# Notes on a nanobody against a bacterial response regulator domain

The chemical problem was a mixed surface. The target, a response regulatory domain-containing protein from Bacteria, offered a greasy strip along one helix, with acidic side chains beside it. A binder had to cover the grease without leaving charged groups poorly matched. Domains of this family typically act as signaling switches controlled by phosphorylation.

Target sequence: MKKKFNILIVDDDPQIHKIIGKMLPMETYTVRSSFSGPEALLNIEKEKPDLVILDIMMPKVSGIEVCNKIKGNQATSDIMVLILSAKDAQEDRIEGLAHGADDYIAKPFHMRHLIRKIEHMLQNKNSMTVSQ

Starting nanobody sequence: QVQLQESGGGLVQAGGSLRLSCVASGRIFDDYLNVWFRQAPGKERKFVAAILDDSTKYAESVKGRFTISRDNAKNTVHLQMNSLKPEDTAVYYCHSKSMPSGRHYWGKGTQVTVSS

Modelled complex:
Amino acid sequence: MKKKFNILIVDDDPQIHKIIGKMLPMETYTVRSSFSGPEALLNIEKEKPDLVILDIMMPKVSGIEVCNKIKGNQATSDIMVLILSAKDAQEDRIEGLAHGADDYIAKPFHMRHLIRKIEHMLQNKNSMTVSQ
Amino acid sequence: QVQLQESGGGLVQAGGSLRLSCVASGRIFDDYLNVWFRQAPGKERKFVAAILDDSTKYAESVKGRFTISRDNAKNTVHLQMNSLKPEDTAVYYCHSKSMPSGRHYWGKGTQVTVSS
């Protein structure tokens, strides 16, 4: 049996967690939820995920700030960060990518595209496991 | 292998302008994320501006004063800096990320000093 990939969903909207959680295959993924930036950082510290799906438009602590903290810490900088953003949030998306986010997907999203994104990112993680 | 070299820094009076250039030794494609960062003495490196395809993002502190652009034919990224202020004083770094491969490339930085 192969080890499951650990996915942390970070979004203040509970519906996003339900949608993504139902669609990710339980045979392949362990899915955890955080509903705020501070909660996400604590959960990452307790158990390091392989990939974080991160909404950039959260109250108080933005997803860009969360991404910055993940990528700025050597212990967590290898976590893959997938930005989840509204269609019209192009500037925030670019800023997240500039701060080290690995890729993005726009809301609303097709679940096949989300799954394909995650698979590709986890393949790239294996190819880039040694920091340059 | 991509190597980045910044140029165009220097000493300028407040209110003046500078144009930074970042020349790549390898090819830069539309699907590269190109970023300018800056680092003032004793401070963390901070985001200034980014360009991916035709989309751009600026730090609030430079919005309306700085313009990032890319010339793929010349493998060059520019940062036009207008209405410079003493608080813009920093080492400015060019950064490129290949979105397909995820590889990152950094320049060595160029000093910008704005006197009052």
């Amino acid at each position: 049996m192969k080890k499951k990939f650990n996915i942390l969903i970070v979004d203040d909207d509970p519906q996003i967690h339900k949608i993504i959680g139902k669609m990710l295959p339980m045979e392949t993924y362990t899915v955890r939820s955080s509903f705020s930036g501070p909660e996400a950082l604590l959960n990452i510290e307790k158990e390091k995920p392989d990939l974080v799906i991160l909404d950039i438009m959260m109250p108080k602590v933005s997803g860009i700030e969360v991404c910055n903290k993940i990528k700025g810490n050597q212990a967590t900088s290898d976590i893959m960060v997938l930005i989840l953003s509204a269609k019209d949030a192009q500037e925030d998306r670019i800023e997240g990518l500039a701060h080290g986010a690995d890729d993005y997907i726009a809301k609303p999203f097709h679940m096949r595209h989300l799954i394909r994104k995650i698979e590709h990112m986890l393949q790239n993680k294996n190819s880039m496991t040694v920091s340059q | 292998q991509v190597q980045l070299q910044e140029s165009g820094g220097g000493l300028v009076q407040a209110g003046g302008s500078l144009r930074l250039s970042c020349v790549a030794s390898g090819r830069i494609f539309d699907d590269y994320l190109n970023v300018w960062f800056r680092q003032a003495p004793g401070k963390e490196r901070k985001f200034v501006a980014a360009i991916l395809d035709d989309s751009t993002k600026y730090a609030e502190s430079v919005k309306g004063r700085f313009t990032i652009s890319r010339d793929n034919a010349k493998n060059t990224v520019h940062l036009q800096m207008n209405s410079l202020k003493p608080e813009d004083t920093a080492v400015y770094y060019c950064h490129s990320k290949s979105m397909p491969s995820g590889r990152h490339y950094w320049g060595k930085g160029t000093q910008v000093t704005v006197s009052s």

The target's helix presented Ile94, Leu97 and Ala98, flanked by Glu91, Asp92 and Glu95, and ran into a loop containing Ala101. In the starting nanobody, Leu33 and Val35 of CDR1 and Phe47 of the framework covered the greasy part, as did Met99 of CDR3. Lys57 of CDR2 paired with the target's Asp92 and Glu95, while the side chain of Lys97 in CDR3 hydrogen-bonded to the backbone of the target's Ala101.

No laboratory measurement lies behind these notes; structures and outcomes alike were computed by a structure prediction model. Each step below changed the incumbent, meaning the best design so far.

Step 1. The mutation was K97T, in CDR3. It was predicted to bind worse, so the starting design remained the incumbent. Lys97 had held the backbone of the target's Ala101 through its side chain; with Thr97 the model found no dependable placement, leaving no new contacts to read. Threonine is shorter and uncharged, so it probably could not replace lysine here.

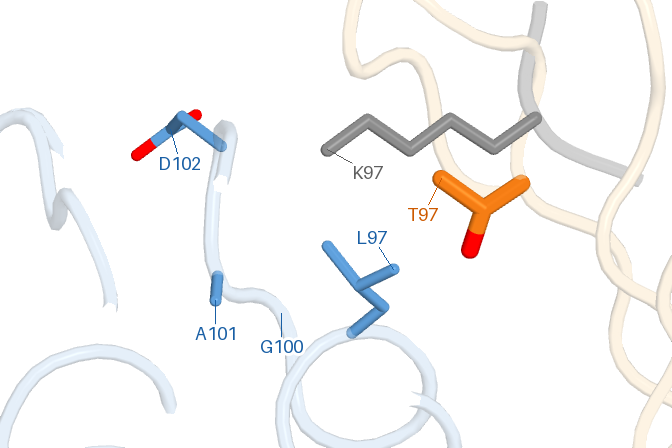
Close-up of K97T, old side chain gray and new one orange, with the target's Leu97, Gly100, Ala101 and Asp102 in blue. Each close-up shows one of several predicted models, with close polar atoms joined by dashes; some don't hold up in repeat predictions, and the text doesn't count them.

Step 2. L52W, in CDR2, was predicted to be neutral, and the incumbent was kept. Leu52 had only grazed the target's Leu97, whereas Trp52 lay against Ile94, Leu97 and Tyr104 of the target. The larger aromatic surface gained contacts, yet these did not explain why binding was predicted to stay about the same.

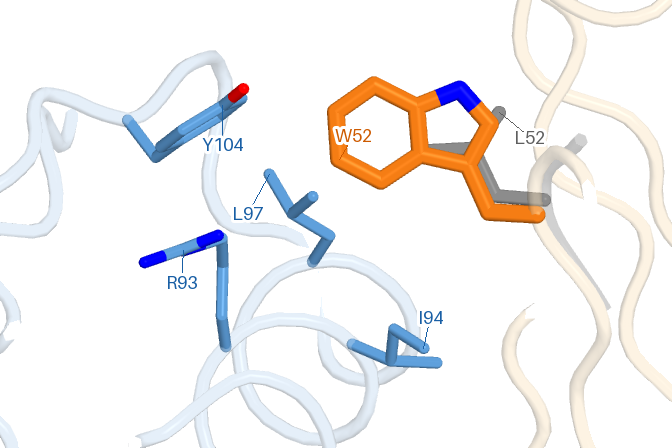
Close-up of L52W, with the target's Arg93, Ile94, Leu97 and Tyr104.

Step 3. K97V returned to the CDR3 lysine and was predicted to be deleterious; the incumbent did not change. The side-chain hydrogen bond to the backbone of the target's Ala101 was again at stake, and no reliable pose emerged for Val97. Valine has neither a charge nor a hydrogen-bonding group in its side chain, which plausibly accounts for the loss.

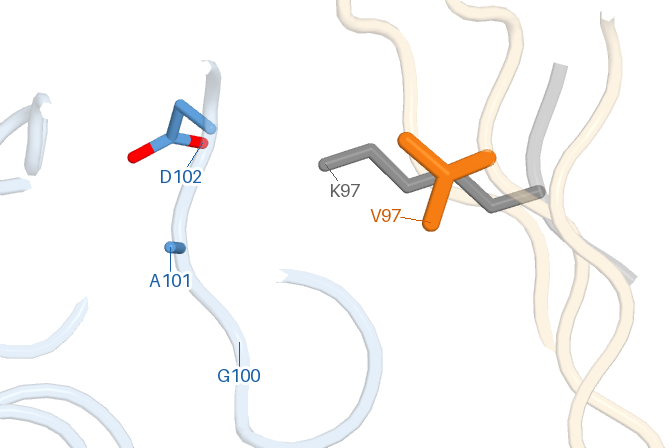
Close-up of K97V, with the target's Gly100, Ala101 and Asp102.

Step 4. With A50L, in CDR2, the design was predicted to bind worse, and the incumbent stood. Ala50 had made only slight contact with the target's Ile94 and Ala98. The model could not place the Leu50 variant with confidence. Leucine is greasy enough for this neighborhood but much bulkier than alanine, so crowding is a reasonable guess.

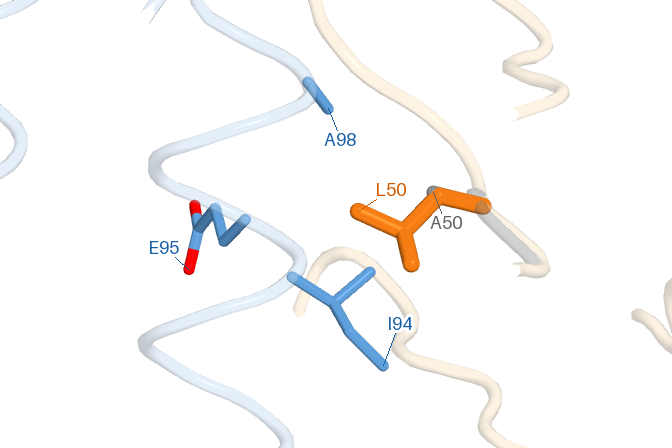
Close-up of A50L, the variant laid onto the earlier design's pose, with the target's Ile94, Glu95 and Ala98.

Step 5. L33Y, in CDR1, was predicted to be deleterious and was not carried forward. Leu33 had rested on the target's Leu97 and Ala98, at the heart of the greasy strip. Tyr33 gave no trustworthy pose. Tyrosine's ring differs in size and shape from leucine's compact side chain, and that mismatch may have disturbed the fit.

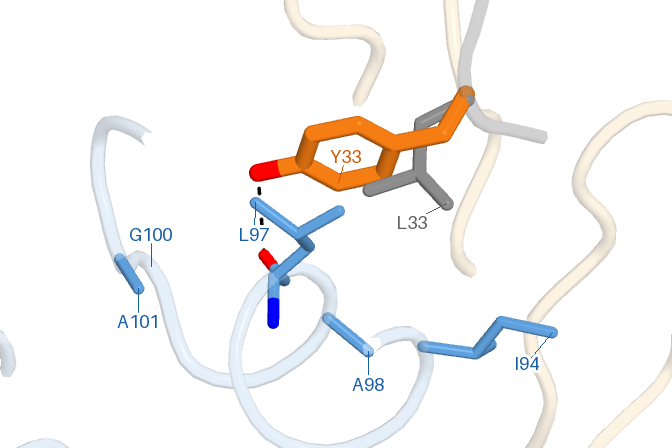
Close-up of L33Y, with the target's Ile94, Leu97, Ala98, Gly100 and Ala101.

Step 6. K57P, in CDR2, was predicted to bind worse, leaving the incumbent in place. Lys57 had lain along the target's Glu91, Ile94 and Glu95 and formed salt bridges with Asp92 and Glu95. For Pro57 no settled arrangement was found. Proline removed the charge and also stiffened the backbone; the stiffening may have been harmful, though this mutation alone could not separate the two.

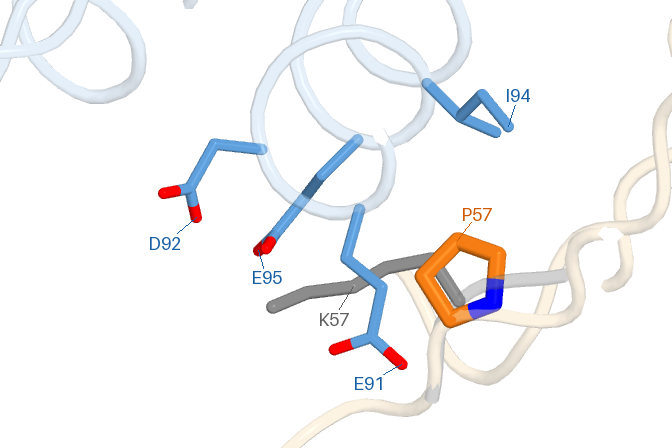
Close-up of K57P, with the target's Glu91, Asp92, Ile94 and Glu95.

Step 7. K97S, in CDR3, was predicted to be deleterious, and the incumbent held. Lys97 had bonded through its side chain to the backbone of the target's Ala101, and the model offered no firm pose with Ser97. Serine is polar but short and uncharged, so polarity alone was probably not enough at this position.

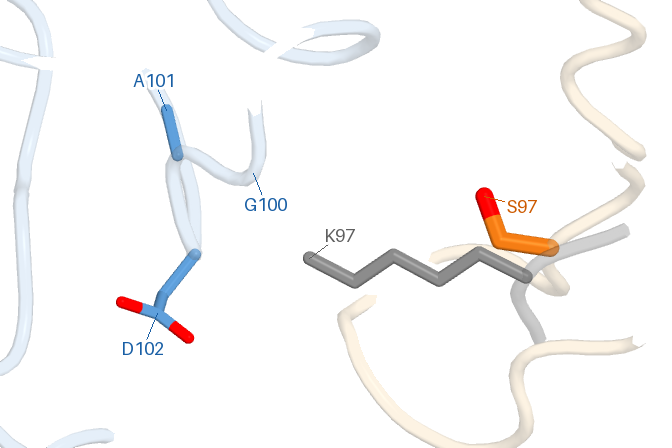
Close-up of K97S, with the target's Gly100, Ala101 and Asp102.

Step 8. L52P, in CDR2, was predicted to bind worse and was set aside. Leu52 had touched the target's Leu97 only lightly, so little direct contact was available to lose. The pose became uncertain with Pro52. A likely reason is proline's rigid ring, which limits the shapes the loop can take.

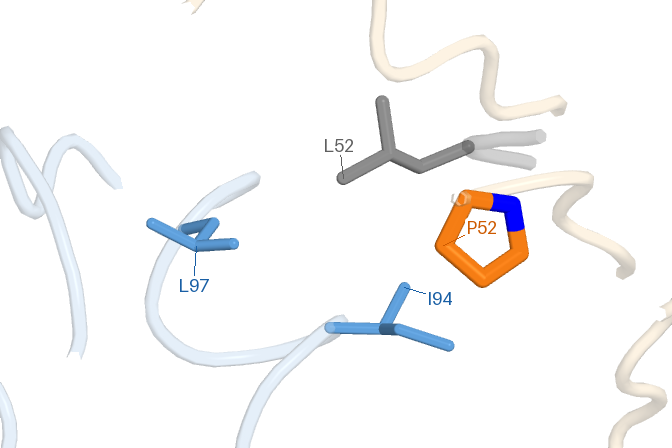
Close-up of L52P, with the target's Ile94 and Leu97.

Step 9. L33M, in CDR1, was predicted to be deleterious, so the incumbent was still the starting design. Leu33 had covered the target's Leu97 and Ala98; Met33 yielded no pose worth interpreting. Methionine is also greasy, so hydrophobicity alone cannot have been the requirement. Together with L33Y, this suggests that leucine's particular shape mattered.

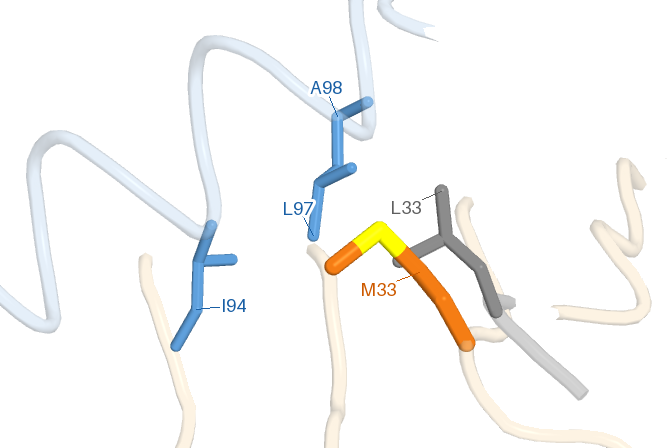
Close-up of L33M, with the target's Ile94, Leu97 and Ala98.

Step 10. G102Y, in CDR3, was predicted to bind far better and became the new incumbent. Gly102 had merely brushed the target's Met128. Tyr102 reached Met80, Asp102, Asp103, His120, Met121 and Asn124 of the target, with hydrogen bonds to Asp103 and His120, and the binder's Met99 also came to rest on Asp103. Tyrosine probably suited this mixed pocket because it combines a broad aromatic face with a polar hydroxyl.

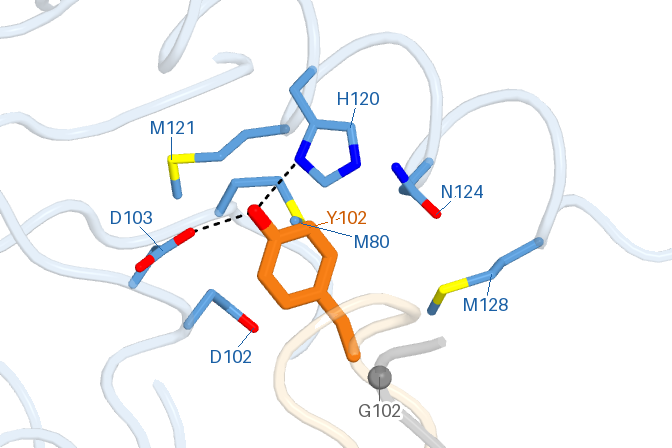
Close-up of G102Y, with the target's Met80, Asp102, Asp103, His120, Met121, Asn124 and Met128.

Step 11. M99H, in CDR3, was tested on the G102Y design and predicted to bind worse; that design remained the incumbent. Met99 had sat against the target's Leu97 and Asp103. His99 kept Asp103 and added a hydrogen bond to it, but lost Leu97, while the binder's Leu33 gained contact with Ala98. The polar gain apparently did not repay the lost greasy contact.

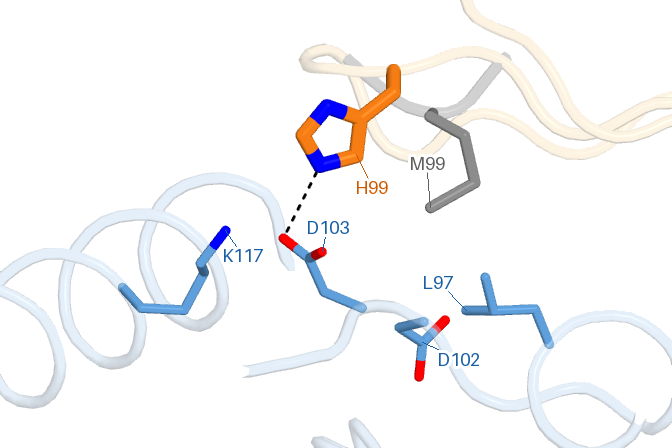
Close-up of M99H, with the target's Leu97, Asp102, Asp103 and Lys117.

Step 12. K97V was tried again, now beside Tyr102, and was predicted to bind far worse; the incumbent was unchanged. In this design Lys97 bonded through its side chain to the backbone of both Ala101 and Asp102 of the target and lay against Asp102. Val97 again left the model without a dependable pose. An uncharged, greasy side chain was probably a poor substitute beside an acidic residue.

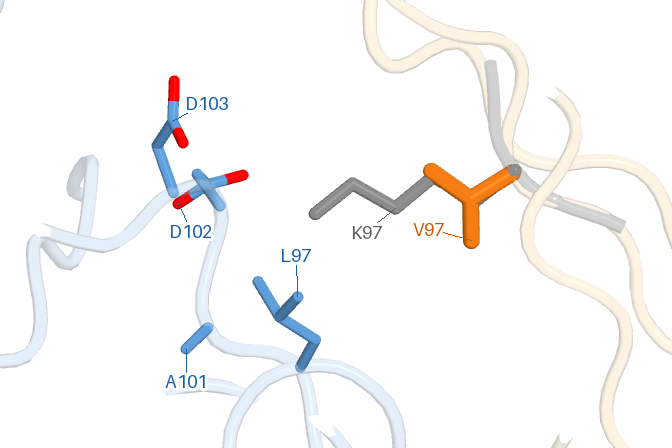
Close-up of K97V in the G102Y design, the variant laid onto the earlier design's pose, with the target's Leu97, Ala101, Asp102 and Asp103.

Step 13. M99Y, in CDR3, was predicted to be strongly deleterious, and the incumbent stayed. Met99 had covered the target's Leu97 and Asp103, but Tyr99 lost Leu97 and only skimmed Asp103. A salt bridge between the binder's Lys57 and the target's Glu91 appeared without rescuing the design. As with His99, losing the contact with Leu97 is the likeliest culprit.

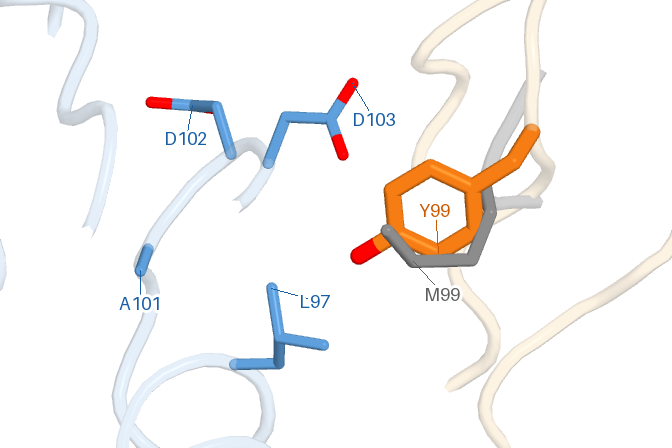
Close-up of M99Y, with the target's Leu97, Ala101, Asp102 and Asp103.

Step 14. Y102W, in CDR3, was predicted to bind far worse, and Tyr102 was retained. That tyrosine had filled the space among Met80, Asp102, Asp103, His120, Met121 and Asn124 of the target, bonding to Asp103 and His120. Trp102 produced no reliable pose. Tryptophan is aromatic too, but it is bulkier and lacks the hydroxyl; either difference could have been responsible.

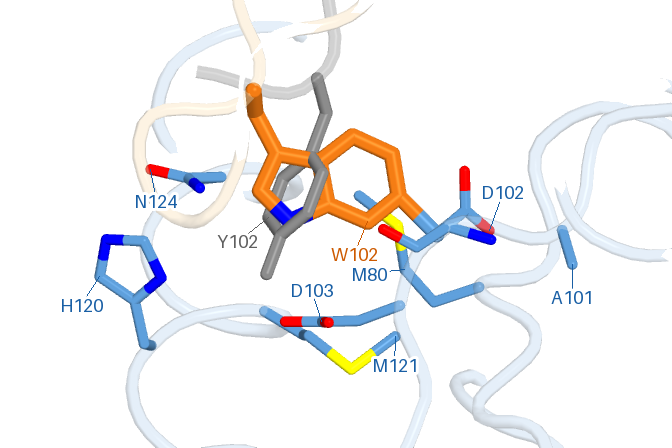
Close-up of Y102W, with the target's Met80, Ala101, Asp102, Asp103, His120, Met121 and Asn124.

Step 15. K57A, in CDR2, was predicted to be beneficial and became the incumbent. Lys57 had touched the target's Glu91, Ile94 and Glu95, with a salt bridge to Glu95. Ala57 gave up that bridge but kept all three contacts. Elsewhere, the binder's Phe47 met Glu95 and its Lys63 formed a salt bridge with Glu91. That new pairing may have offset the lost charge, and the result makes proline's stiffness the likelier fault in K57P.

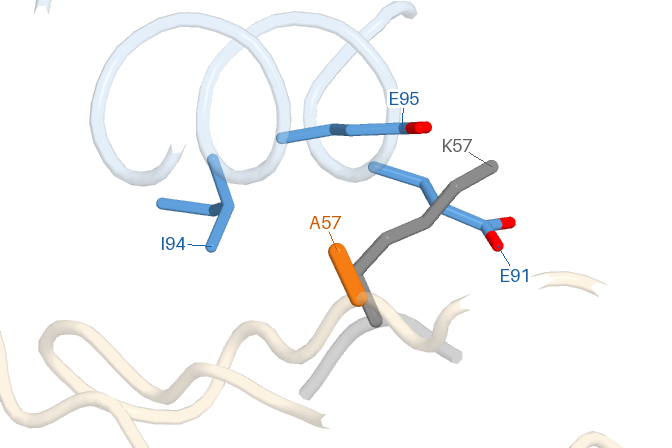
Close-up of K57A, with the target's Glu91, Ile94 and Glu95.

Step 16. P100R, in CDR3, was predicted to bind better and replaced the incumbent. Both Pro100 and Arg100 used their backbone to hydrogen-bond with the target's His120, and no new contact appeared for the arginine side chain. The contacts therefore did not explain the gain; a general attraction between arginine's positive charge and the acidic surface is only a possibility.

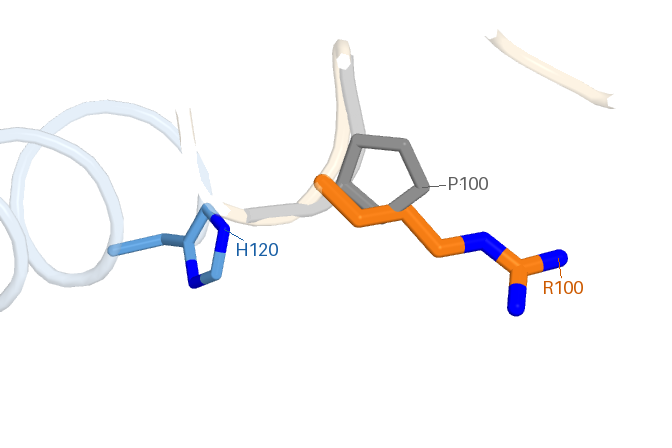
Close-up of P100R, with the target's His120.

The best design overall carried G102Y, K57A and P100R. It was predicted to bind far better than the starting nanobody, with a confidently modelled interface.

Final nanobody sequence: QVQLQESGGGLVQAGGSLRLSCVASGRIFDDYLNVWFRQAPGKERKFVAAILDDSTAYAESVKGRFTISRDNAKNTVHLQMNSLKPEDTAVYYCHSKSMRSYRHYWGKGTQVTVSS

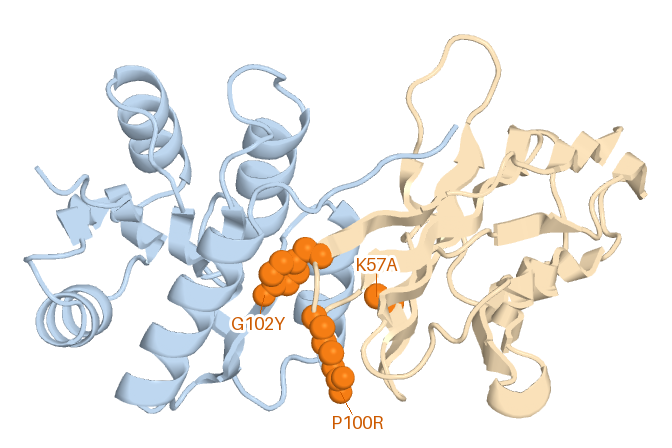
The whole final complex, target pale blue and binder pale orange, with the side chains that differ from the start as orange spheres.

What did this target want from a binder? The predictions favored a greasy center with polar and charged groups placed around it. At position 33 they favored leucine over both tyrosine and methionine, and at position 99 methionine, which kept hold of the target's Leu97 where histidine and tyrosine did not. Val35 and Phe47 also covered the helix, but they were never varied.

Position 97 called for a long, positively charged side chain: threonine, serine and valine were all predicted to be worse than lysine. Position 102 gave the largest predicted gain, and there tyrosine was favored over glycine and tryptophan, consistent with a need for both an aromatic ring and a hydroxyl.

In CDR2, small side chains were favored at positions 50 and 57, with alanine preferred to leucine at the first and to lysine or proline at the second. Position 52 tolerated leucine or tryptophan. Proline was best avoided at 52 and 57. Arginine was favored over proline at position 100, for reasons the contacts left open. The broader caution was that extra contacts or a new polar bond did not guarantee a better prediction, as L52W and M99H showed.